User: The target is a pyridoxamine 5'-phosphate oxidase family protein from Hyphomicrobium sp.

Target sequence: MEEALRAKILDLLSSQHLMTLATIRPDGYPQATTVNYINDGLTVYFATDAASQKVANITLNNKVSIAITSQTEDFYRLSGLSMSGVARRILEKHIADEIVLRLFSTLPQSKRYVPHDPERLAVYLITPVAMALVDYASGFGKRCLVEL

Starting nanobody, numbered sequentially: QVQLVESGGGLVQAGGSLRLSCAVSGRTRFLQMMGWFRQAPGKEREFVAGILVVSGRTYVADSAKGRFTISRDNAKNSVYLQMDSLKPEDTALYYCAAGFTGRSSAISDPEYYKYWGQGTQVTVSS

Computed backbone of the complex, before any changes:
Amino acid sequence: MEEALRAKILDLLSSQHLMTLATIRPDGYPQATTVNYINDGLTVYFATDAASQKVANITLNNKVSIAITSQTEDFYRLSGLSMSGVARRILEKHIADEIVLRLFSTLPQSKRYVPHDPERLAVYLITPVAMALVDYASGFGKRCLVEL
Amino acid sequence: QVQLVESGGGLVQAGGSLRLSCAVSGRTRFLQMMGWFRQAPGKEREFVAGILVVSGRTYVADSAKGRFTISRDNAKNSVYLQMDSLKPEDTALYYCAAGFTGRSSAISDPEYYKYWGQGTQVTVSS
């Protein structure tokens, strides 16, 4: 991967906190949900209710996709990342607890603290297999000017 | 697991300069933003300047624009606040802080900073 492309992907991952996560239901329909995430390089982490449909889907098929878009930090420069990856549940309690703490740190303190119970939360990492970065400002015609 | 230690505070005359340093140690890999906040007696803690770790973009509060500059030295694992043209109203306890989010909209909000230093006193005499 070219260094400039890697830098753009890492900038997008580190600057956002919500992603659309796509999983495959047992009946074959995709399920798309919004989840809070953090990254470590290109690896993405999230937590969800252990009884959720997402957990059931991933248990049967660990191939997932995510979508992340820039949120208005540049009102007229939209970029987006699509990533196919493999989800793995983190069972090591110390590691899972650290990821949950980092996830809560992406939210303001007024929205903090959902009690962590190992039986209530499933913590996952997603290892990327393929990625596509779309930068509409660089490749889609008209320039828009914004006064901030 | 992350420790922040500020230094460089002191007494300085109005119009003078100071450079604050923040030594960052521990598990720093996941830090995505660093910031300086200050608190004068009887006032709320306020944002002074911040830097996003990945992009290097910097943000400075309106009260400090043109006078204060934040920078980061990855090799020394340090964050700096250069303070020029100091005024008596800059007198405060200055805190270094670090957080896990790289969201620029969060840079000025102390609720997004997980780790805080003990503070270093800056006193500007008239």
């Amino acid at each position: 991967m070219e260094e400039a492309l890697r830098a753009k992907i890492l900038d997008l991952l580190s600057s956002q906190h919500l992603m659309t996560l796509a999983t495959i239901r047992p009946d074959g329909y995709p399920q798309a949900t919004t989840v809070n995430y953090i990254n470590d390089g290109l690896t993405v982490y999230f937590a969800t209710d252990a009884a959720s449909q997402k957990v059931a889907n991933i248990t049967l098929n660990n191939k997932v996709s995510i979508a992340i878009t820039s949120q208005t930090e540049d009102f007229y420069r939209l970029s987006g990342l699509s990533m196919s990856g493999v989800a793995r549940r983190i069972l090591e309690k110390h590691i899972a607890d650290e990821i949950v703490l980092r996830l809560f740190s992406t939210l303001p303190q007024s929205k903090r603290y959902v009690p962590h119970d190992p039986e209530r939360l499933a913590v996952y990492l997603i290892t990327p297999v393929a990625m596509a970065l779309v930068d509409y400002a660089s490749g889609f015609g008209k320039r828009c000017l914004v006064e901030l | 697991q992350v420790q922040l230690v500020e230094s460089g505070g002191g007494l300085v005359q109005a119009g003078g300069s100071l450079r604050l340093s923040c030594a960052v140690s521990g598990r720093t890999r996941f830090l995505q933003m660093m910031g300086w906040f200050r608190q004068a007696p009887g006032k709320e803690r306020e944002f002074v300047a911040g830097i996003l770790v990945v992009s290097g973009r910097t943000y400075v509060a309106d009260s400090a624009k043109g006078r204060f500059t934040i920078s980061r030295d990855n090799a020394k694992n340090s964050v700096y606040l250069q303070m020029d043209s100091l005024k008596p109203e800059d007198t405060a306890l200055y805190y270094c802080a670090a957080g896990f989010t790289g969201r620029s909209s969060a840079i000025s909000d102390p609720e997004y900073y997980k780790y805080w230093g003990q503070g270093t006193q800056v006193t500007v005499s008239s």

Model: All structures and binding outcomes here are computed, not measured.

User: The binder's G102, in CDR3, forms a backbone-to-backbone hydrogen bond with target S14. Does G102D give better affinity than the starting design has?

Model: No, predicted affinity is far poorer, and no reliable binding mode emerges. With the backbones so close, there is probably little room for a side chain, especially a charged one.

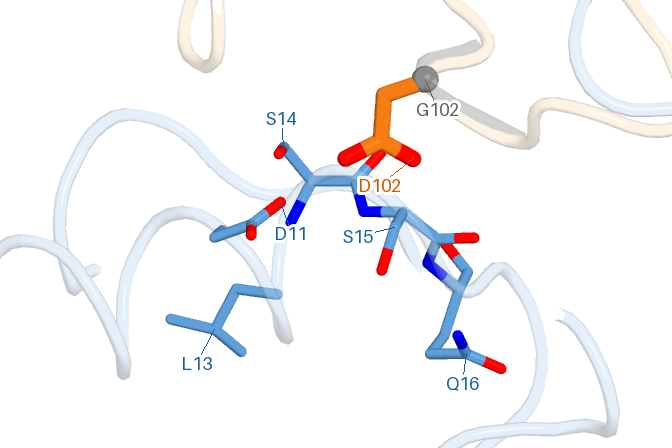
G102D overlaid on the earlier pose near target S14 and S15, with the old residue gray, the new one orange and target residues blue. The close-ups each come from a single predicted structure, whose polar contacts are dashed; the discussion ignores those that don't recur across predictions.

User: V54 in CDR2 rests against target L10 and S14. With V54I, would the nanobody become a poorer binder?

Model: Yes, a poorer one is predicted, and its placement is uncertain. Isoleucine adds just one carbon, so the fit against this target helix may already be snug.

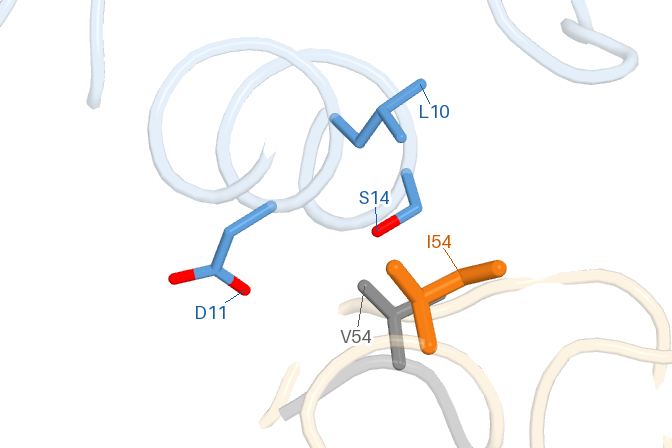
V54I beside target L10, D11 and S14.

User: In CDR3, the binder's S105 has no stable contact, while Y112 lies against target T106, L107 and P108. What do S105A and Y112K together do to affinity?

Model: They lower it sharply in the prediction, leaving no dependable pose. Lysine may be a poor substitute for a ring on that largely nonpolar patch, though the two changes cannot be separated.

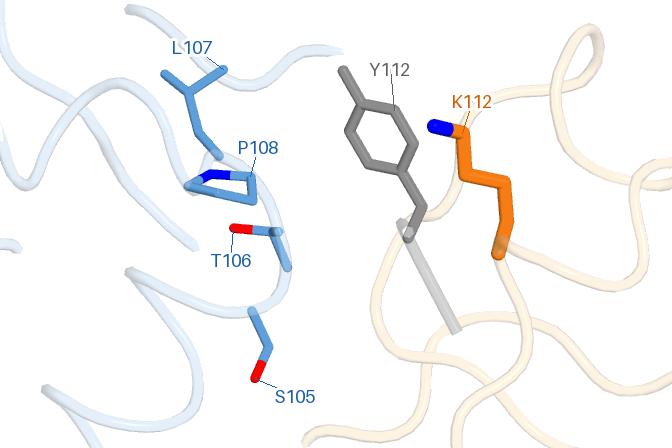
Y112K with target S105 through P108.

User: S55 in CDR2 grazes target D11, and E111 in CDR3 leans on target P108 and Q109. Do S55D and E111N improve affinity?

Model: No, computed affinity is much poorer, with no trustworthy placement. The new aspartate could repel D11, or the shorter asparagine could lose glutamate's packing.

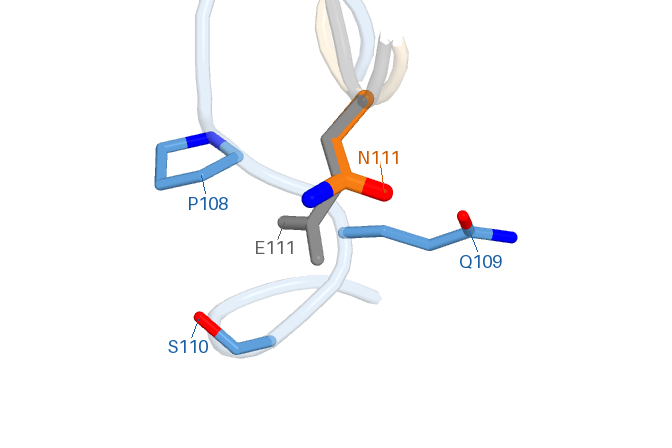
E111N overlaid on the earlier pose, by target P108, Q109 and S110.

User: Q32 in CDR1 only brushes target S14. Suppose Q32K came with S105T, at that noncontacting CDR3 serine. Would binding be poorer?

Model: No, it is predicted to be better, and both changes enter the current lead. K32 packs against S14 and hydrogen-bonds to target N39, including its backbone. The binder's F30 gains target I38, N39 and Y45, although its R27 loses a salt bridge to E98. T105 makes no lasting contact, so lysine's reach seems the likelier cause, but neither change is tested alone.

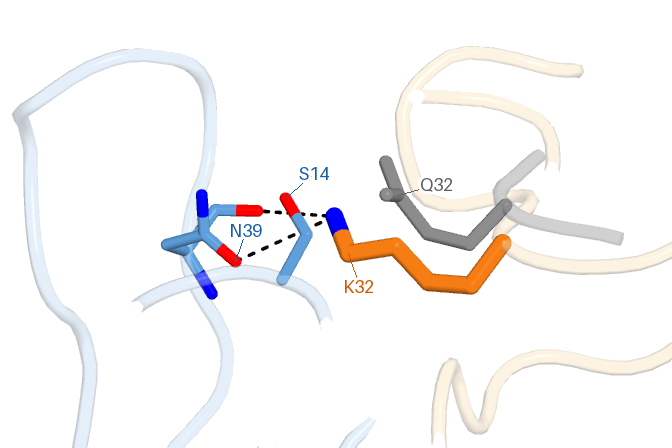
Q32K with target S14 and N39.

User: M33 in CDR1 has no consistent contact with the target. What does M33A do to affinity?

Model: It lowers predicted affinity greatly, and the pose becomes unreliable. Contacts don't explain this; methionine may support the binder's own loops.

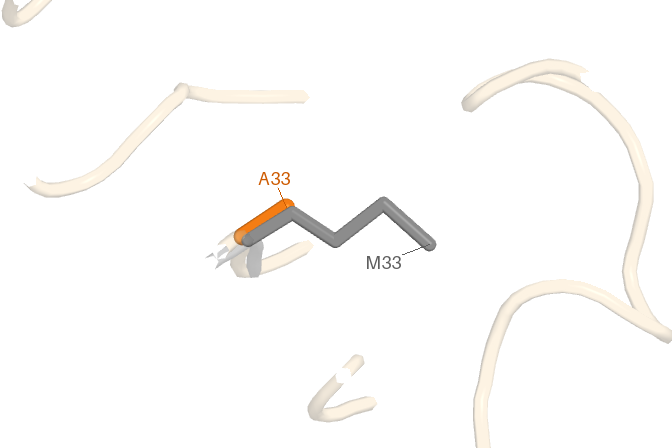
M33A overlaid on the earlier pose, with no target residue near enough to draw.

User: Y113 in CDR3 skims target Q109. Does Y113R give better affinity than the current lead has?

Model: No, poorer affinity is predicted. R113 finds no steady partner, and the binder's E111 loses its hold on target P108, Q109 and S110. R27 regains target E98 and R103 bonds to the backbone of target T106, apparently without compensating. The tyrosine may help position CDR3.

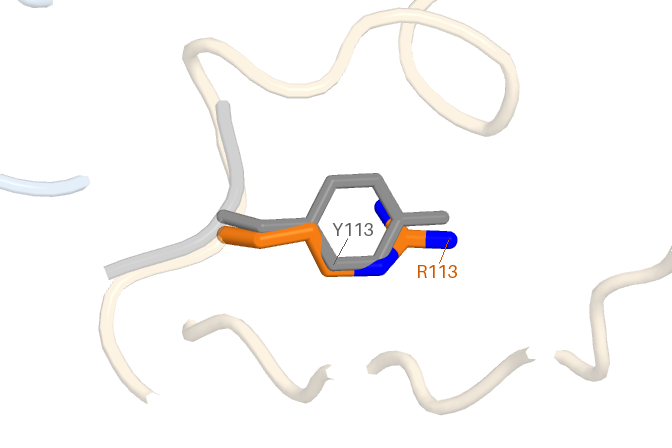
Y113R, with no target residue in drawing range.

User: M34 in CDR1 makes no steady contact, and K114 in CDR3 hydrogen-bonds to target S105. Would M34V with K114Y make a poorer binder?

Model: No, a better one by prediction, and the current lead takes both. Y114 packs against target S105, Q109 and R112 and hydrogen-bonds to the backbone of L107 and Q109, while V34 has no regular contact. A broad ring with a hydroxyl plausibly suits this polar surface, though V34 may contribute indirectly.

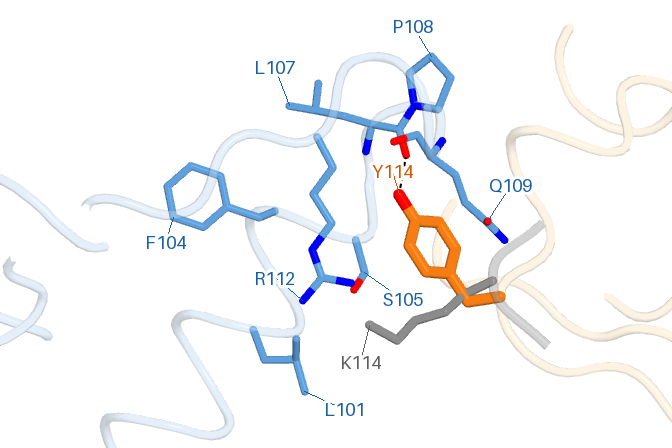
K114Y among target S105, L107, Q109 and R112.

User: The binder's S55 still grazes target D11, and Y112 sits against target L107 and P108. What do S55Y and Y112L do to affinity?

Model: Modelled affinity drops steeply, and no convincing pose remains. Tyrosine may crowd position 55, or leucine may fail to replace the flat ring at 112.

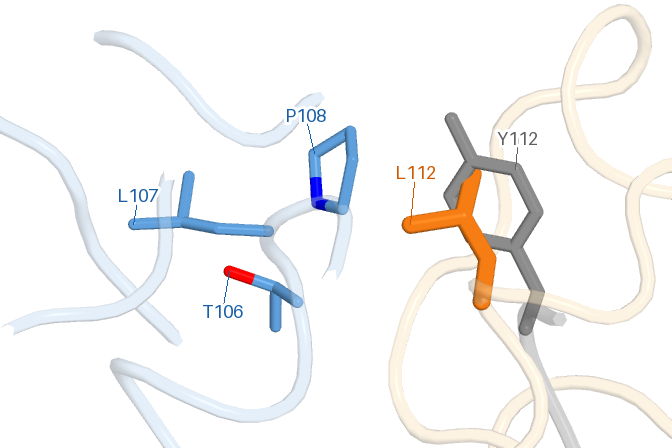
Y112L by target T106, L107 and P108.

User: F100 in CDR3 packs against target R102 and S105, and the backbone of Y113 hydrogen-bonds to target Q109. Do F100W and Y113K improve on the current lead?

Model: No, predicted affinity is far poorer, and the binder cannot be placed with confidence. Tryptophan may be too large, but lysine also echoes the unfavorable arginine at 113, so either could be responsible.

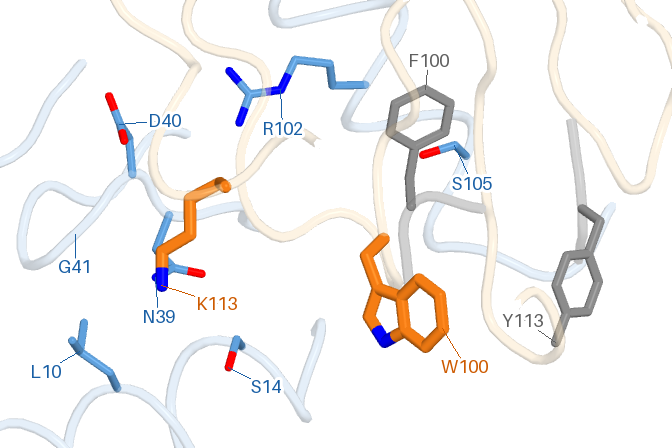
F100W and Y113K, with target residues including R102 and S105.

User: F30 in CDR1 nestles among target I38, N39, D40, Y45, I99 and R102. Would F30L make a poorer binder?

Model: Yes, a poorer one is expected. L30 keeps only D40 and R102, and the binder's R29 loses its hydrogen bond to Y45. Leucine probably cannot fill this pocket as the phenyl ring does.

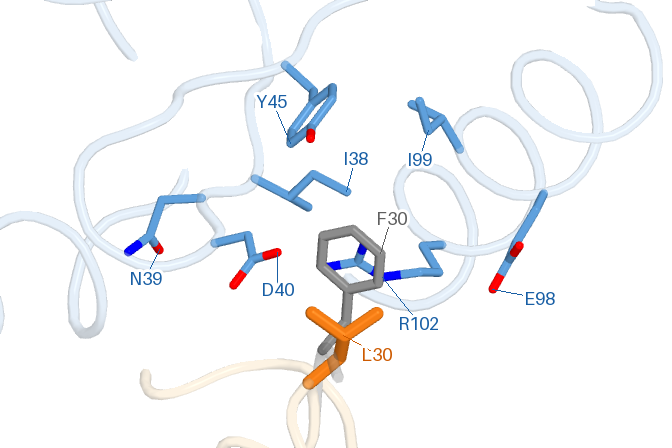
F30L amid target I38, N39, D40, Y45, I99 and R102.

User: R27 in CDR1 forms a salt bridge with target E98, and Y112 rests on target L107 and P108. What do R27H and Y112I do to affinity?

Model: They lower it greatly in the prediction. H27 has no stable contact, and I112 only skims the target around P108. The binder's K32 and Y113 each lose a hydrogen bond, while E111 and Y114 each gain a contact. Losing the charge pair, the ring's packing or both could account for the drop.

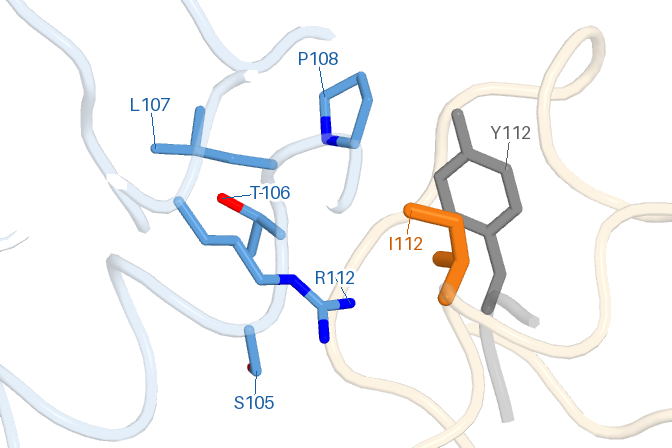
Y112I with target S105 through P108 and R112.

User: T101 in CDR3 lightly touches target T106. Does T101S, with Y112R replacing the ring on target L107 and P108, give better affinity?

Model: No, much poorer affinity is predicted. S101 has no steady contact. The new arginine touches P108 and hydrogen-bonds to the T106 backbone, but the binder's E111 loses its contacts with P108 and Q109, and K32 loses a bond to N39. Tyrosine may seat CDR3 better, though T101S could share the blame.

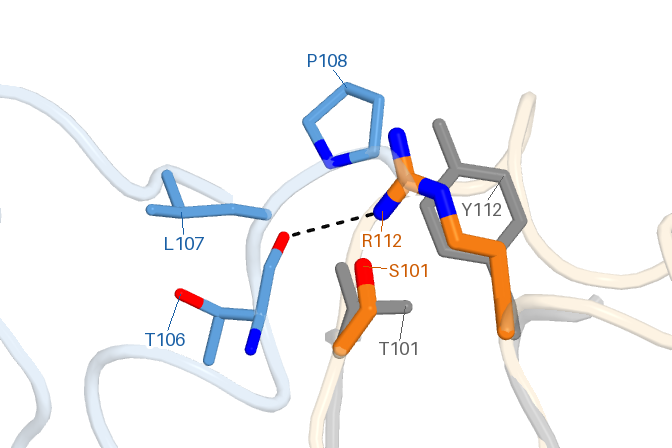
Y112R and T101S, with target T106, L107 and P108.

User: Suppose V54, against target L10 and S14, were changed by V54R. Would binding be poorer?

Model: Yes, far poorer by prediction. R54 packs on L10, forms a salt bridge with target D11 and bonds to the A7 backbone, and CDR3 gains a little contact. However, the binder's R29, F30 and K32 lose contacts with Y45, I99 and the N39 backbone, respectively. As with isoleucine, extra bulk seems unwelcome, here perhaps shifting CDR1.

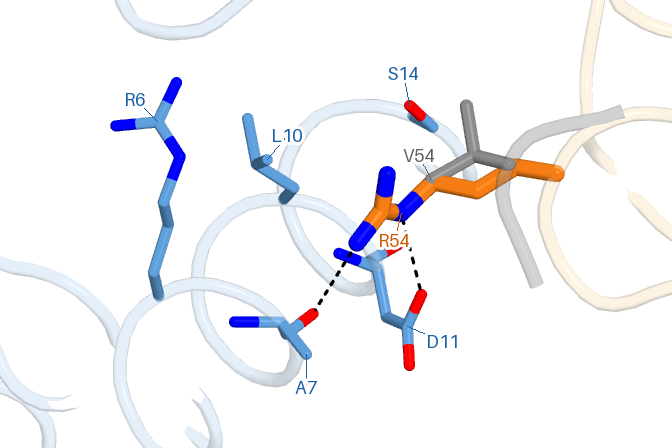
V54R near target A7, L10, D11 and S14.

User: What does F30Y do to affinity, in the pocket lined by target I38, N39, D40, Y45, I99 and R102?

Model: It lowers predicted affinity. Like leucine, Y30 retains only D40 and R102. The binder's R29 and K32 also lose contacts, although E111 gains a backbone bond to target R112. The pocket appears to fit phenylalanine closely, with no place for a hydroxyl.

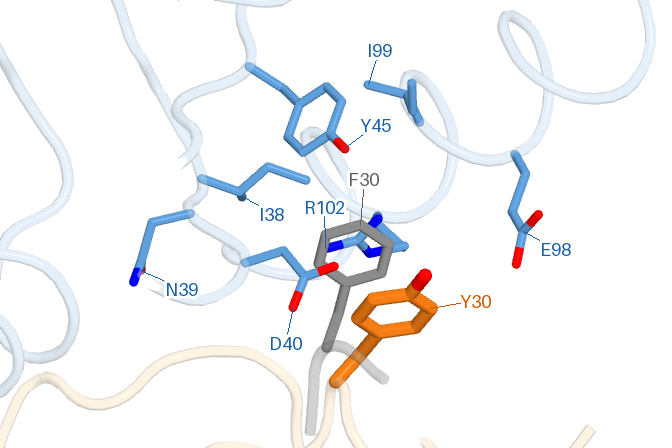
F30Y with target I38, N39, D40, Y45, I99 and R102.

User: R29 in CDR1 packs and forms a salt bridge with target D40, and hydrogen-bonds to target Y45. Does R29L give better affinity than the current lead has?

Model: Yes, predicted affinity is better, and the change is kept. L29 retains only the packing on D40, and the binder's E111 loses a bond to the backbone of target S110. The contacts don't explain the gain; arginine's polar bonds may barely repay the cost of shedding water and fixing a flexible chain.

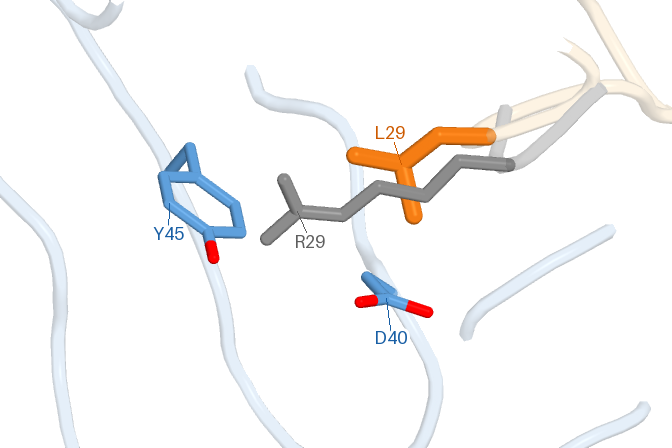
R29L beside target D40 and Y45.

User: Which design is best overall, and what does this target want from a binder?

Model: The best carries R29L, Q32K, M34V, S105T and K114Y. It is predicted to bind far better than the start, with a confidently modelled interface.

Final sequence: QVQLVESGGGLVQAGGSLRLSCAVSGRTLFLKMVGWFRQAPGKEREFVAGILVVSGRTYVADSAKGRFTISRDNAKNSVYLQMDSLKPEDTALYYCAAGFTGRSTAISDPEYYYYWGQGTQVTVSS

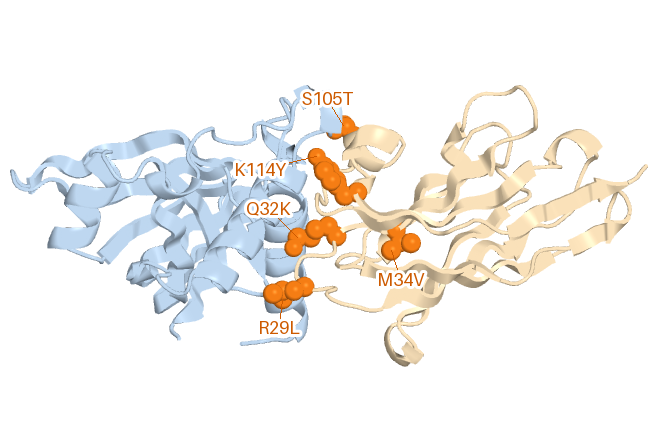
The final complex, with the target pale blue, the binder pale orange and side chains that differ from the start as orange spheres.

In CDR1, the predictions favor phenylalanine at 30 for the pocket around target I38, Y45 and I99, leucine at 29 against D40, and probably lysine at 32 reaching N39. R27 pairs with target E98. Near target S14, they favor compact residues: valine at 54 and glycine at 102.

In CDR3, they favor aromatic side chains along target R102 to R112, with F100, Y112, Y113 and Y114, though only 113 is tested alone. The binder's R103 holds target H17, and E111 holds P108 through S110.

They argue against enlarging 54, putting aspartate at 102, trimming M33, or placing leucine or tyrosine at 30 or a positive charge at 113. Every replacement of Y112 also fares badly, always alongside another change. A salt bridge is no guide by itself: gaining one at 54 accompanies weaker predicted binding, and losing one at 29 accompanies stronger.